Student: The target is an MBG domain-containing protein from Flavobacterium flabelliforme: STTDALLTVTPKAINVSVVADNKTKVYGDANPVLTAVVTGTVNGDVIDYTLSTTATTTSAVGSYPIAVALGSNPNYTISTTDALLMVTPKAINVS

The starting nanobody, numbered sequentially like the target, is: QVQLQESGGGLVQAGGSLRLSCAASGNTSSLNLAGWYRQAPGKEREFVAAILKNGRADYADSVKGRFTISRDNAKNTVYLQMNSLKPEDTAVYYCASGTWKYWGQGTQVTVSS

The two are predicted to dock like this:
Amino acid sequence: STTDALLTVTPKAINVSVVADNKTKVYGDANPVLTAVVTGTVNGDVIDYTLSTTATTTSAVGSYPIAVALGSNPNYTISTTDALLMVTPKAINVS
Amino acid sequence: QVQLQESGGGLVQAGGSLRLSCAASGNTSSLNLAGWYRQAPGKEREFVAAILKNGRADYADSVKGRFTISRDNAKNTVYLQMNSLKPEDTAVYYCASGTWKYWGQGTQVTVSS
Repeated sequence: STTDALLTVTPKAINVSVVADNKTKVYGDANPVLTAVVTGTVNGDVIDYTLSTTATTTSAVGSYPIAVALGSNPNYTISTTDALLMVTPKAINVS
Repeated sequence: QVQLQESGGGLVQAGGSLRLSCAASGNTSSLNLAGWYRQAPGKEREFVAAILKNGRADYADSVKGRFTISRDNAKNTVYLQMNSLKPEDTAVYYCASGTWKYWGQGTQVTVSS
């Protein structure tokens, strides 16, 4: 027999973005707490994602990635935007 | 492994402009973050600018507002547009990638007063 096709399930739901925030620190400091702005959720939903960086306390002056990694979020189509952690020179006493 | 080749250096008067290019070949997976460093004679190599594959960029304070980093991901090429050049910008400019593991041979930029 034929199956009723009136119920079409849309596998993609609501568009969400996870935009990591750029950060800065002085050479030698611990990394700042990494953060992101999440937009587009409904119902107070929490998006499963993590943030990481390759920078450490000994990373040289320069710029390092802050990466967004998604977990399972089946009700959303998610775009991610990585960011940068700038390591700046440590000010020293100049004379 | 990736090979990086800089071009576009040269001699320019103060206030002038140059555009550097960095062409990447081989295994370009390291180009997620790419950028430019420079080294003047007798000085340590210093950070100039970096750009992610998504286009987000950082700049050293000394070049902010004067230099623009950009990239063409289809060509695996990174650019540095240098405007309002000063004699202090004179250096060998190096392209780098892979969280600064891979380096080009450098291109000389000389800014005359």

Tutor: All structures and binding outcomes here come from computation, not measurement.

Student: The binder's Arg56, in CDR2, hydrogen-bonds to the backbone of target Ala20 and Asp82 and rests against Thr81 and Ala83. Is the binder improved by Arg56→Trp?

Tutor: It appears not; predicted binding worsens sharply, and no reliable pose emerges. Arginine's long, flexible side chain can donate hydrogen bonds to separate backbone carbonyls, which a rigid indole probably cannot bridge.

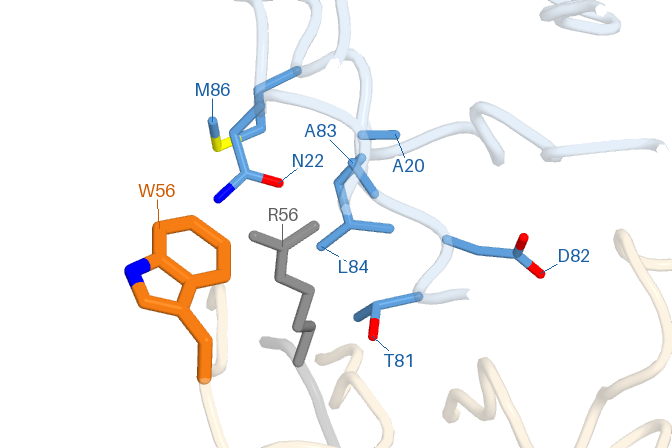
Arg56→Trp near target Ala20, Thr81 and Asp82, with the old side chain gray, the new one orange and target residues blue. Here and below, any dashes link polar atoms that lie close in one sampled model; the text goes by what most predictions agree on, which may be fewer bonds.

Student: Binder Leu52, also in CDR2, lies against target Asp82, Ala83 and Leu84. Does Leu52→Trp bind less or more avidly than the template, our best design so far?

Tutor: Far less avidly, by prediction. The variant cannot be placed with confidence, perhaps because so large a ring does not fit leucine's space.

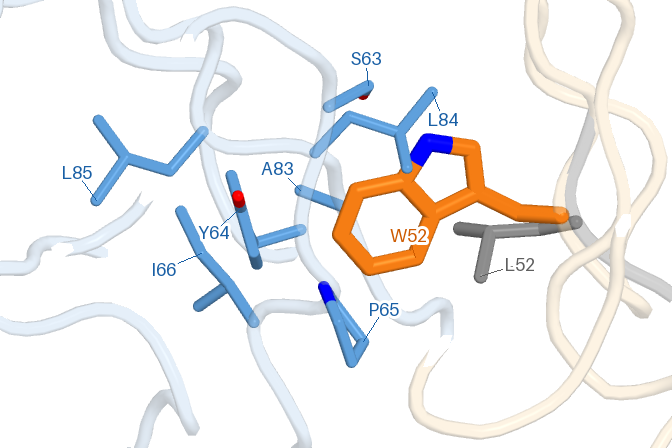
Leu52→Trp laid onto the template's pose, near target Pro65, Ala83 and Leu84.

Student: Binder Leu33, in CDR1, touches target Tyr64, Pro65 and Leu84. Binder Leu52 meets the target's Asp82–Leu84 stretch, and binder Asn54 hydrogen-bonds to Asp82's backbone. Briefly: Leu33→Arg + Leu52→Phe + Asn54→Leu and binding?

Tutor: They greatly impair it in the model, leaving the pose uncertain. A charge on a hydrophobic patch, extra bulk at 52 and a lost hydrogen-bonding group could each hurt, but their effects cannot be separated.

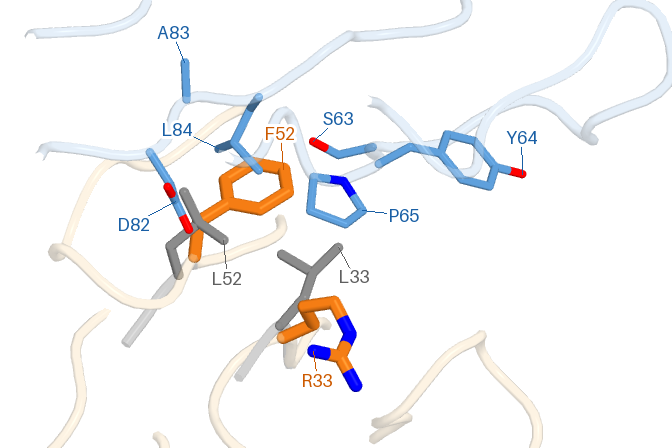
Leu33→Arg and Leu52→Phe laid onto the template's pose, near target Tyr64, Pro65, Asp82 and Leu84.

Student: Binder Asp58, in CDR2, hydrogen-bonds to target Ser63 and sits against Leu84 and Met86. Is the binder improved by Asp58→Phe?

Tutor: It appears not; computed binding is much worse, with no dependable pose. Although Leu84 and Met86 are hydrophobic, phenylalanine cannot accept serine's hydrogen bond and may crowd the site.

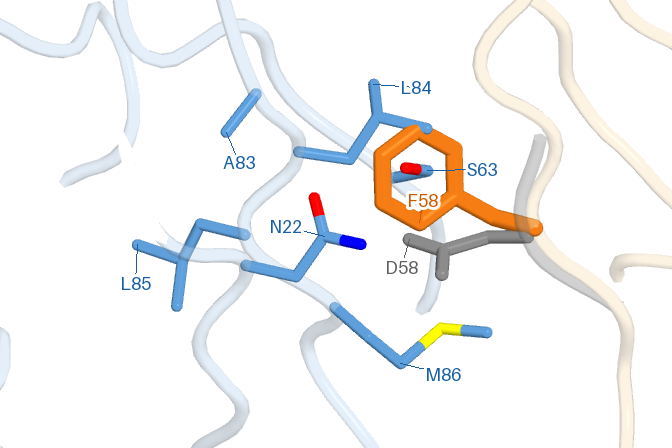
Asp58→Phe laid onto the template's pose, near target Ser63, Leu84 and Met86.

Student: Back to binder Leu52, against target Asp82, Ala83 and Leu84. Does Leu52→Arg bind less or more avidly than the template?

Tutor: Much less avidly, the prediction says, and no convincing complex forms. Arginine might in principle pair with Asp82, but it is probably too long for this spot.

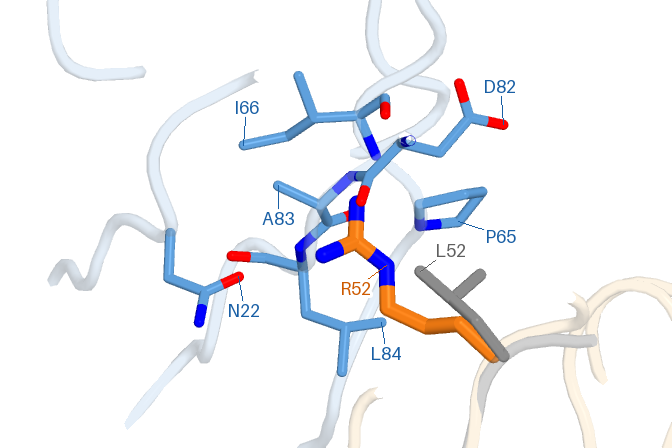
Leu52→Arg laid onto the template's pose, near target Asp82, Ala83 and Leu84.

Student: In the binder's CDR2, Asn54 bonds to target Asp82's backbone, Asp58 bonds to Ser63, and Tyr59 grazes Met86. Briefly: Asn54→Asp + Asp58→Asn + Tyr59→Leu and binding?

Tutor: They are predicted to impair it severely, and the pose becomes unreliable. Aspartate at 54 cannot donate a side-chain hydrogen bond and may repel target Asp82, while position 58 loses its charge. No single mutation can be blamed.

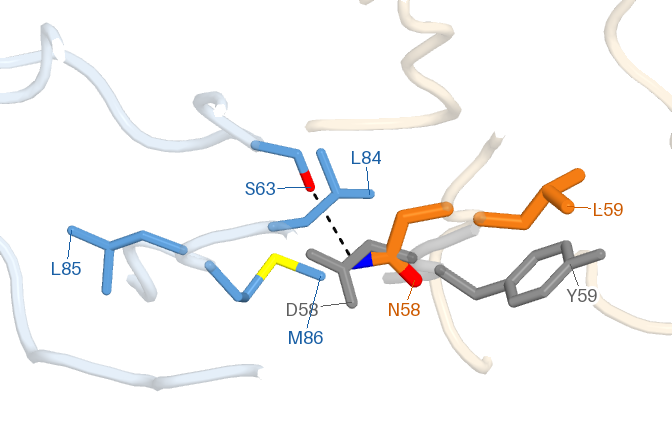
Asp58→Asn and Tyr59→Leu near target Ser63, Leu84 and Met86.

Student: Binder Leu33 rests on target Tyr64, Pro65 and Leu84. Is the binder improved by Leu33→Phe?

Tutor: It appears so; predicted binding is stronger, and this becomes the template. Phe33 keeps those contacts and also reaches Ser63. Aromatic rings pair well with proline and tyrosine, and the broader side chain likely covers this patch more fully.

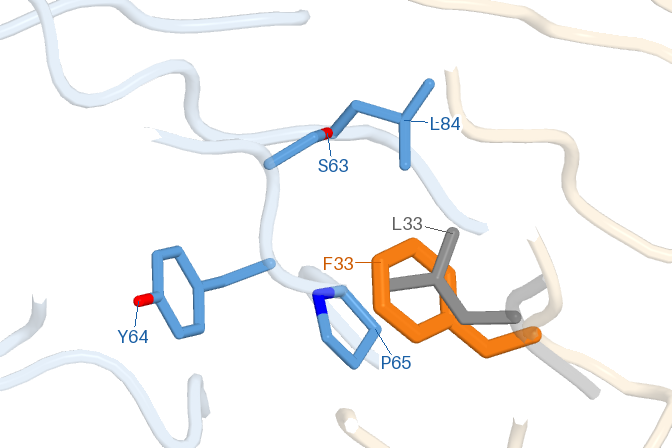
Leu33→Phe near target Ser63, Tyr64, Pro65 and Leu84.

Student: Binder Thr99, in CDR3, now touches target Thr54 and Tyr64. Does Thr99→Tyr bind less or more avidly than the template?

Tutor: Far less avidly in the model, which finds no trustworthy pose. A bulky ring may not fit beside the target's Tyr64.

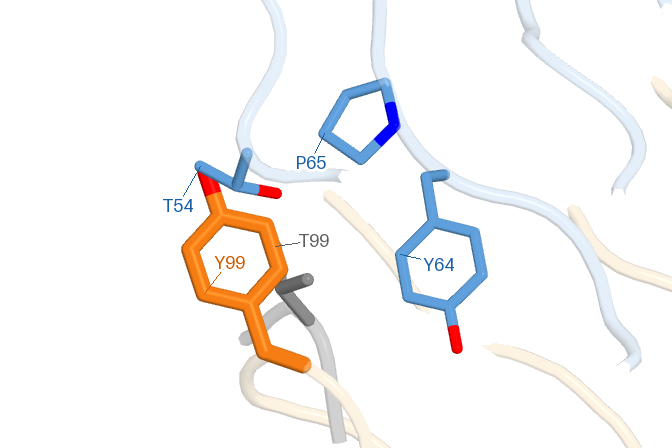
Thr99→Tyr near target Thr54, Tyr64 and Pro65.

Student: Binder Gly98, also in CDR3, has no stable contact with the target. Briefly: Gly98→Phe and binding?

Tutor: It impairs predicted binding. Phe98 makes no lasting contact either, so contacts do not explain the loss. Glycine may allow a loop shape that phenylalanine disfavors.

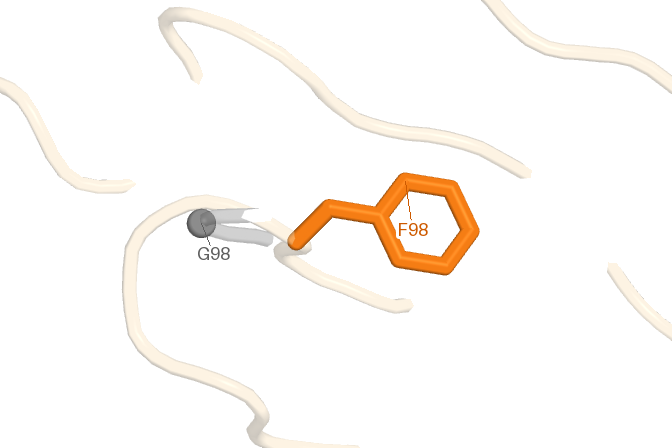
Gly98→Phe, with no target residue close enough to draw.

Student: Binder Leu52 still lies along target Asp82, Ala83 and Leu84. Is the binder improved by Leu52→Ile?

Tutor: It appears not; modelled binding falls steeply. Ile52 touches the same residues, but binder Thr99 loses its contact with target Tyr64. Branching next to the backbone may shift how the nanobody sits, even at unchanged side-chain size.

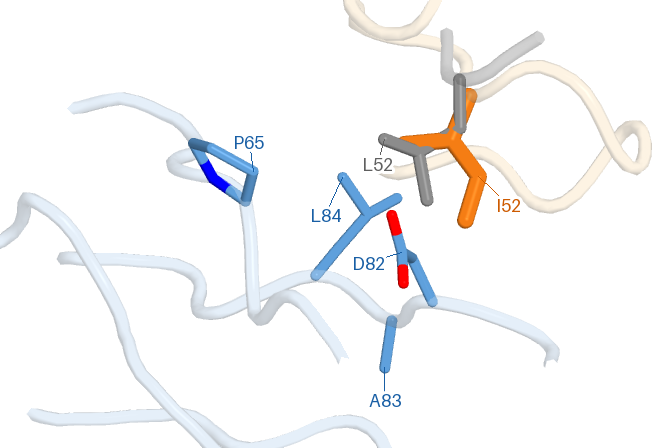
Leu52→Ile near target Asp82, Ala83 and Leu84.

Student: With that same leucine against the target's Asp82–Leu84 stretch, does Leu52→Asn bind less or more avidly than the template?

Tutor: More avidly, by prediction, so it becomes the template. Asn52 hydrogen-bonds to Asp82's backbone and still touches Leu84. Binder Lys53 gains a salt bridge with Asp82, binder Asn54 meets Thr81, and binder Arg56 trades Ala83 for Leu84, though binder Trp100 loses Tyr64. Asparagine branches where leucine does, so it probably fits the same space while satisfying a polar backbone group.

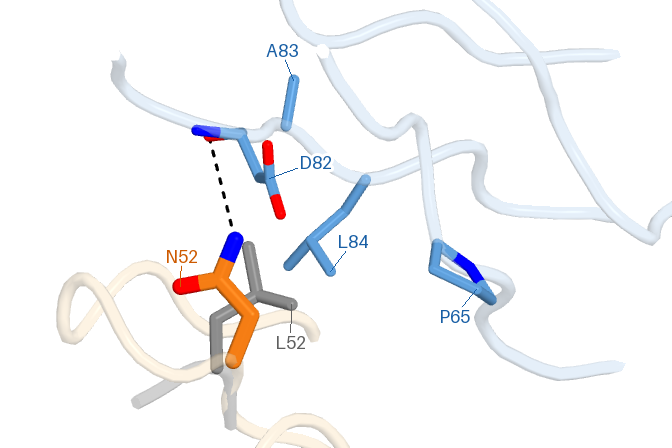
Leu52→Asn near target Asp82, Ala83 and Leu84.

Student: Binder Asn32, in CDR1, makes no persistent contact with the target. Briefly: Asn32→Asp and binding?

Tutor: Essentially no effect is predicted, and the template keeps Asn32. The aspartate finds no steady partner either, so its charge probably matters little.

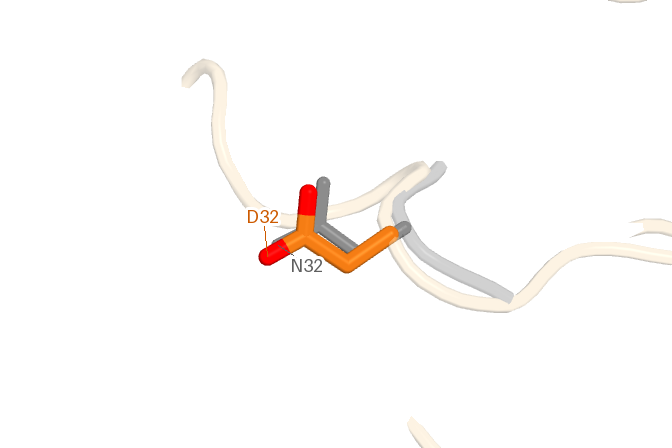
Asn32→Asp, with no target residue near enough to show.

Student: Binder Thr28, in CDR1, also lacks a steady target contact. Is the binder improved by Thr28→Ile?

Tutor: It appears not; computed binding worsens greatly. Ile28 does not engage the target either, so the contacts offer no explanation.

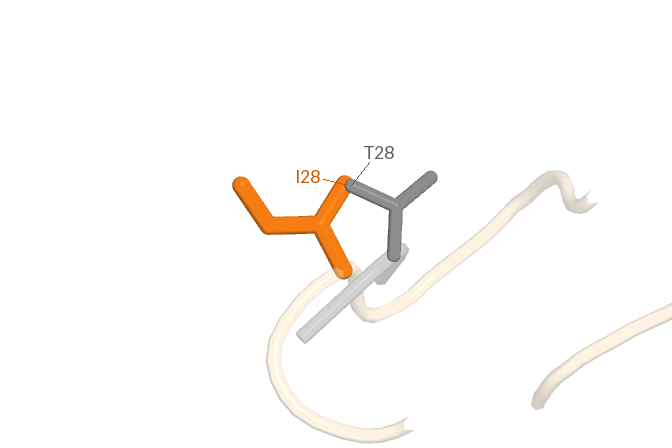
Thr28→Ile, with no target residue within drawing range.

Student: Binder Phe33 covers target Ser63, Tyr64, Pro65 and Leu84. Does Phe33→Gly bind less or more avidly than the template?

Tutor: It is expected to bind far less avidly, and has no credible pose. Removing the side chain presumably leaves a gap over the hydrophobic patch.

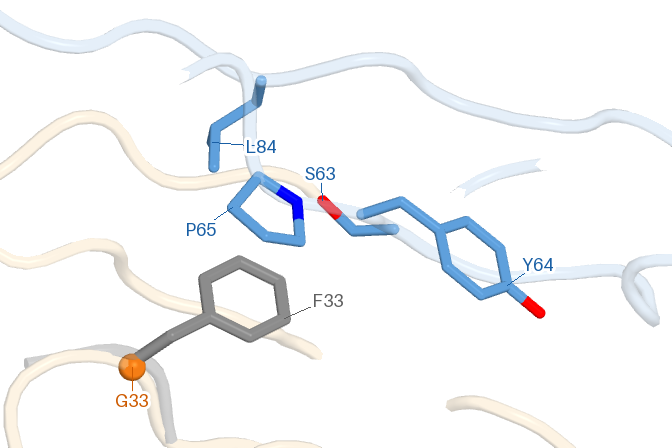
Phe33→Gly laid onto the template's pose, near target Ser63, Tyr64, Pro65 and Leu84.

Student: Binder Thr28 has no steady contact, binder Thr99 only brushes target Thr54, Tyr64 and Pro65, and binder Trp100 hydrogen-bonds to Ser63's backbone. Briefly: Thr28→Ile + Thr99→Glu + Trp100→Leu and binding?

Tutor: They improve predicted binding, and all three enter the template. Glu99 settles against target Thr54, neither Ile28 nor Leu100 holds a contact, and binder Arg56 loses Thr81. These contacts do not readily explain the gain. Thr28→Ile alone was very unfavorable, so the CDR3 mutations seem to offset or change its effect, but neither can be credited individually.

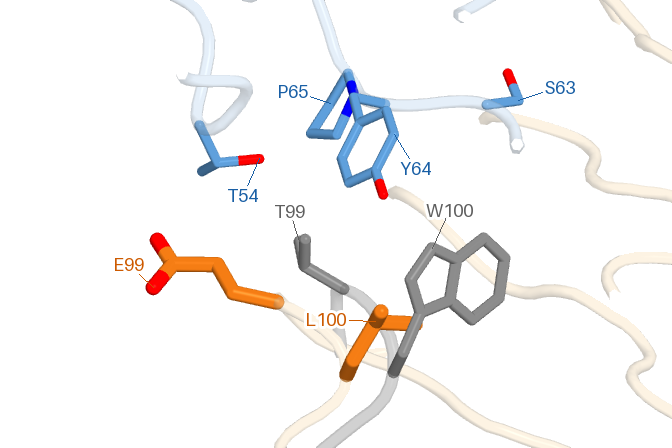
Thr99→Glu and Trp100→Leu near target Thr54, Ser63 and Tyr64.

Student: Binder Arg56 now bonds to the backbone of target Ala20 and Asp82 and leans on Leu84. Is the binder improved by Arg56→Tyr?

Tutor: It appears not; predicted binding is far weaker. Tyr56 loses the backbone hydrogen bonds and only skims Leu84. As with tryptophan, a ring seems unable to replace arginine's reach and hydrogen-bond donors.

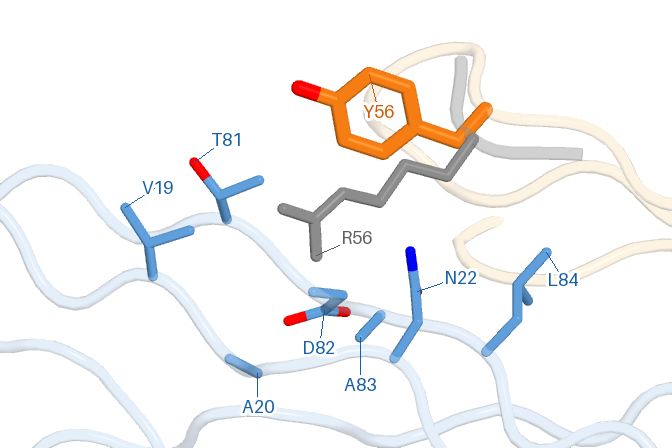
Arg56→Tyr near target Ala20, Asp82 and Leu84.

Student: Binder Phe33 covers target Ser63, Tyr64, Pro65 and Leu84; binder Asp58 bonds to Ser63 and touches Leu84 and Met86; binder Tyr59 grazes Met86. Does Phe33→Asn + Asp58→Glu + Tyr59→Phe bind less or more avidly than the template?

Tutor: Much less avidly in the model. Asn33 hydrogen-bonds to target Ser63, Glu58 turns to bond with Asn22, and Phe59 still grazes Met86. Binder Tyr37 gains Gly62 and Ser63's backbone, and binder Arg56 regains Thr81. Yet binder positions 33, 56 and 58 all let go of Leu84, and 58 also leaves Ser63 and Met86. The new hydrogen bonds probably cannot repay that loss, though the mutations' shares are unknown.

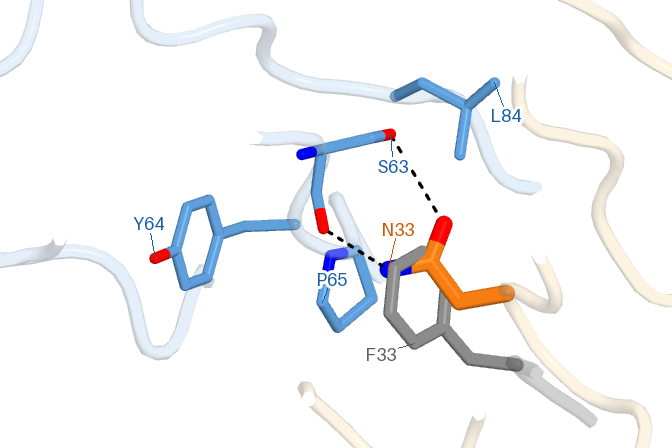
Phe33→Asn near target Ser63, Tyr64, Pro65 and Leu84.

Student: Which design is best overall?

Tutor: The one carrying Thr28→Ile + Leu33→Phe + Leu52→Asn + Thr99→Glu + Trp100→Leu. It is predicted to bind far better than the start, with a confidently modelled interface. Its sequence is: QVQLQESGGGLVQAGGSLRLSCAASGNISSLNFAGWYRQAPGKEREFVAAINKNGRADYADSVKGRFTISRDNAKNTVYLQMNSLKPEDTAVYYCASGELKYWGQGTQVTVSS

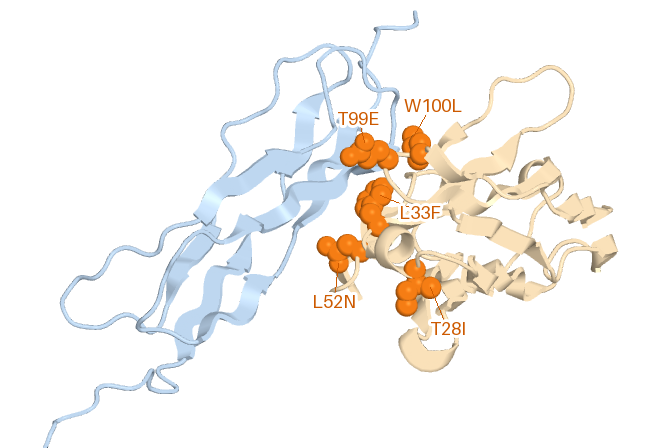
The final complex, with the target pale blue, the binder pale orange and side chains that differ from the start as orange spheres.

Student: What does this target want from a binder?

Tutor: The predictions favor hydrophobic cover on its strands and precise polar contacts alongside. Binder position 33 does best with phenylalanine over target Tyr64, Pro65 and Leu84, while framework Phe47, never varied, covers Gly62, Ser63 and Met86.

Around the target's Asp82 loop, they favor hydrogen-bond donors. Binder Asn52, Asn54 and Arg56 all engage its backbone, Arg56 also reaches Ala20, and Lys53 pairs with Asp82's charge. Binder position 58 favors a short aspartate that bonds to target Ser63 while staying against Leu84 and Met86. In CDR3, Glu99 meets target Thr54, but it is supported only together with Ile28 and Leu100.

The predictions disfavor aromatic rings at binder positions 56, 58, 98 and 99, large side chains or isoleucine at 52, and stripping the side chain from 33. They also caution against trading contact with target Leu84 for new hydrogen bonds, or assuming that residues without target contacts are free to change.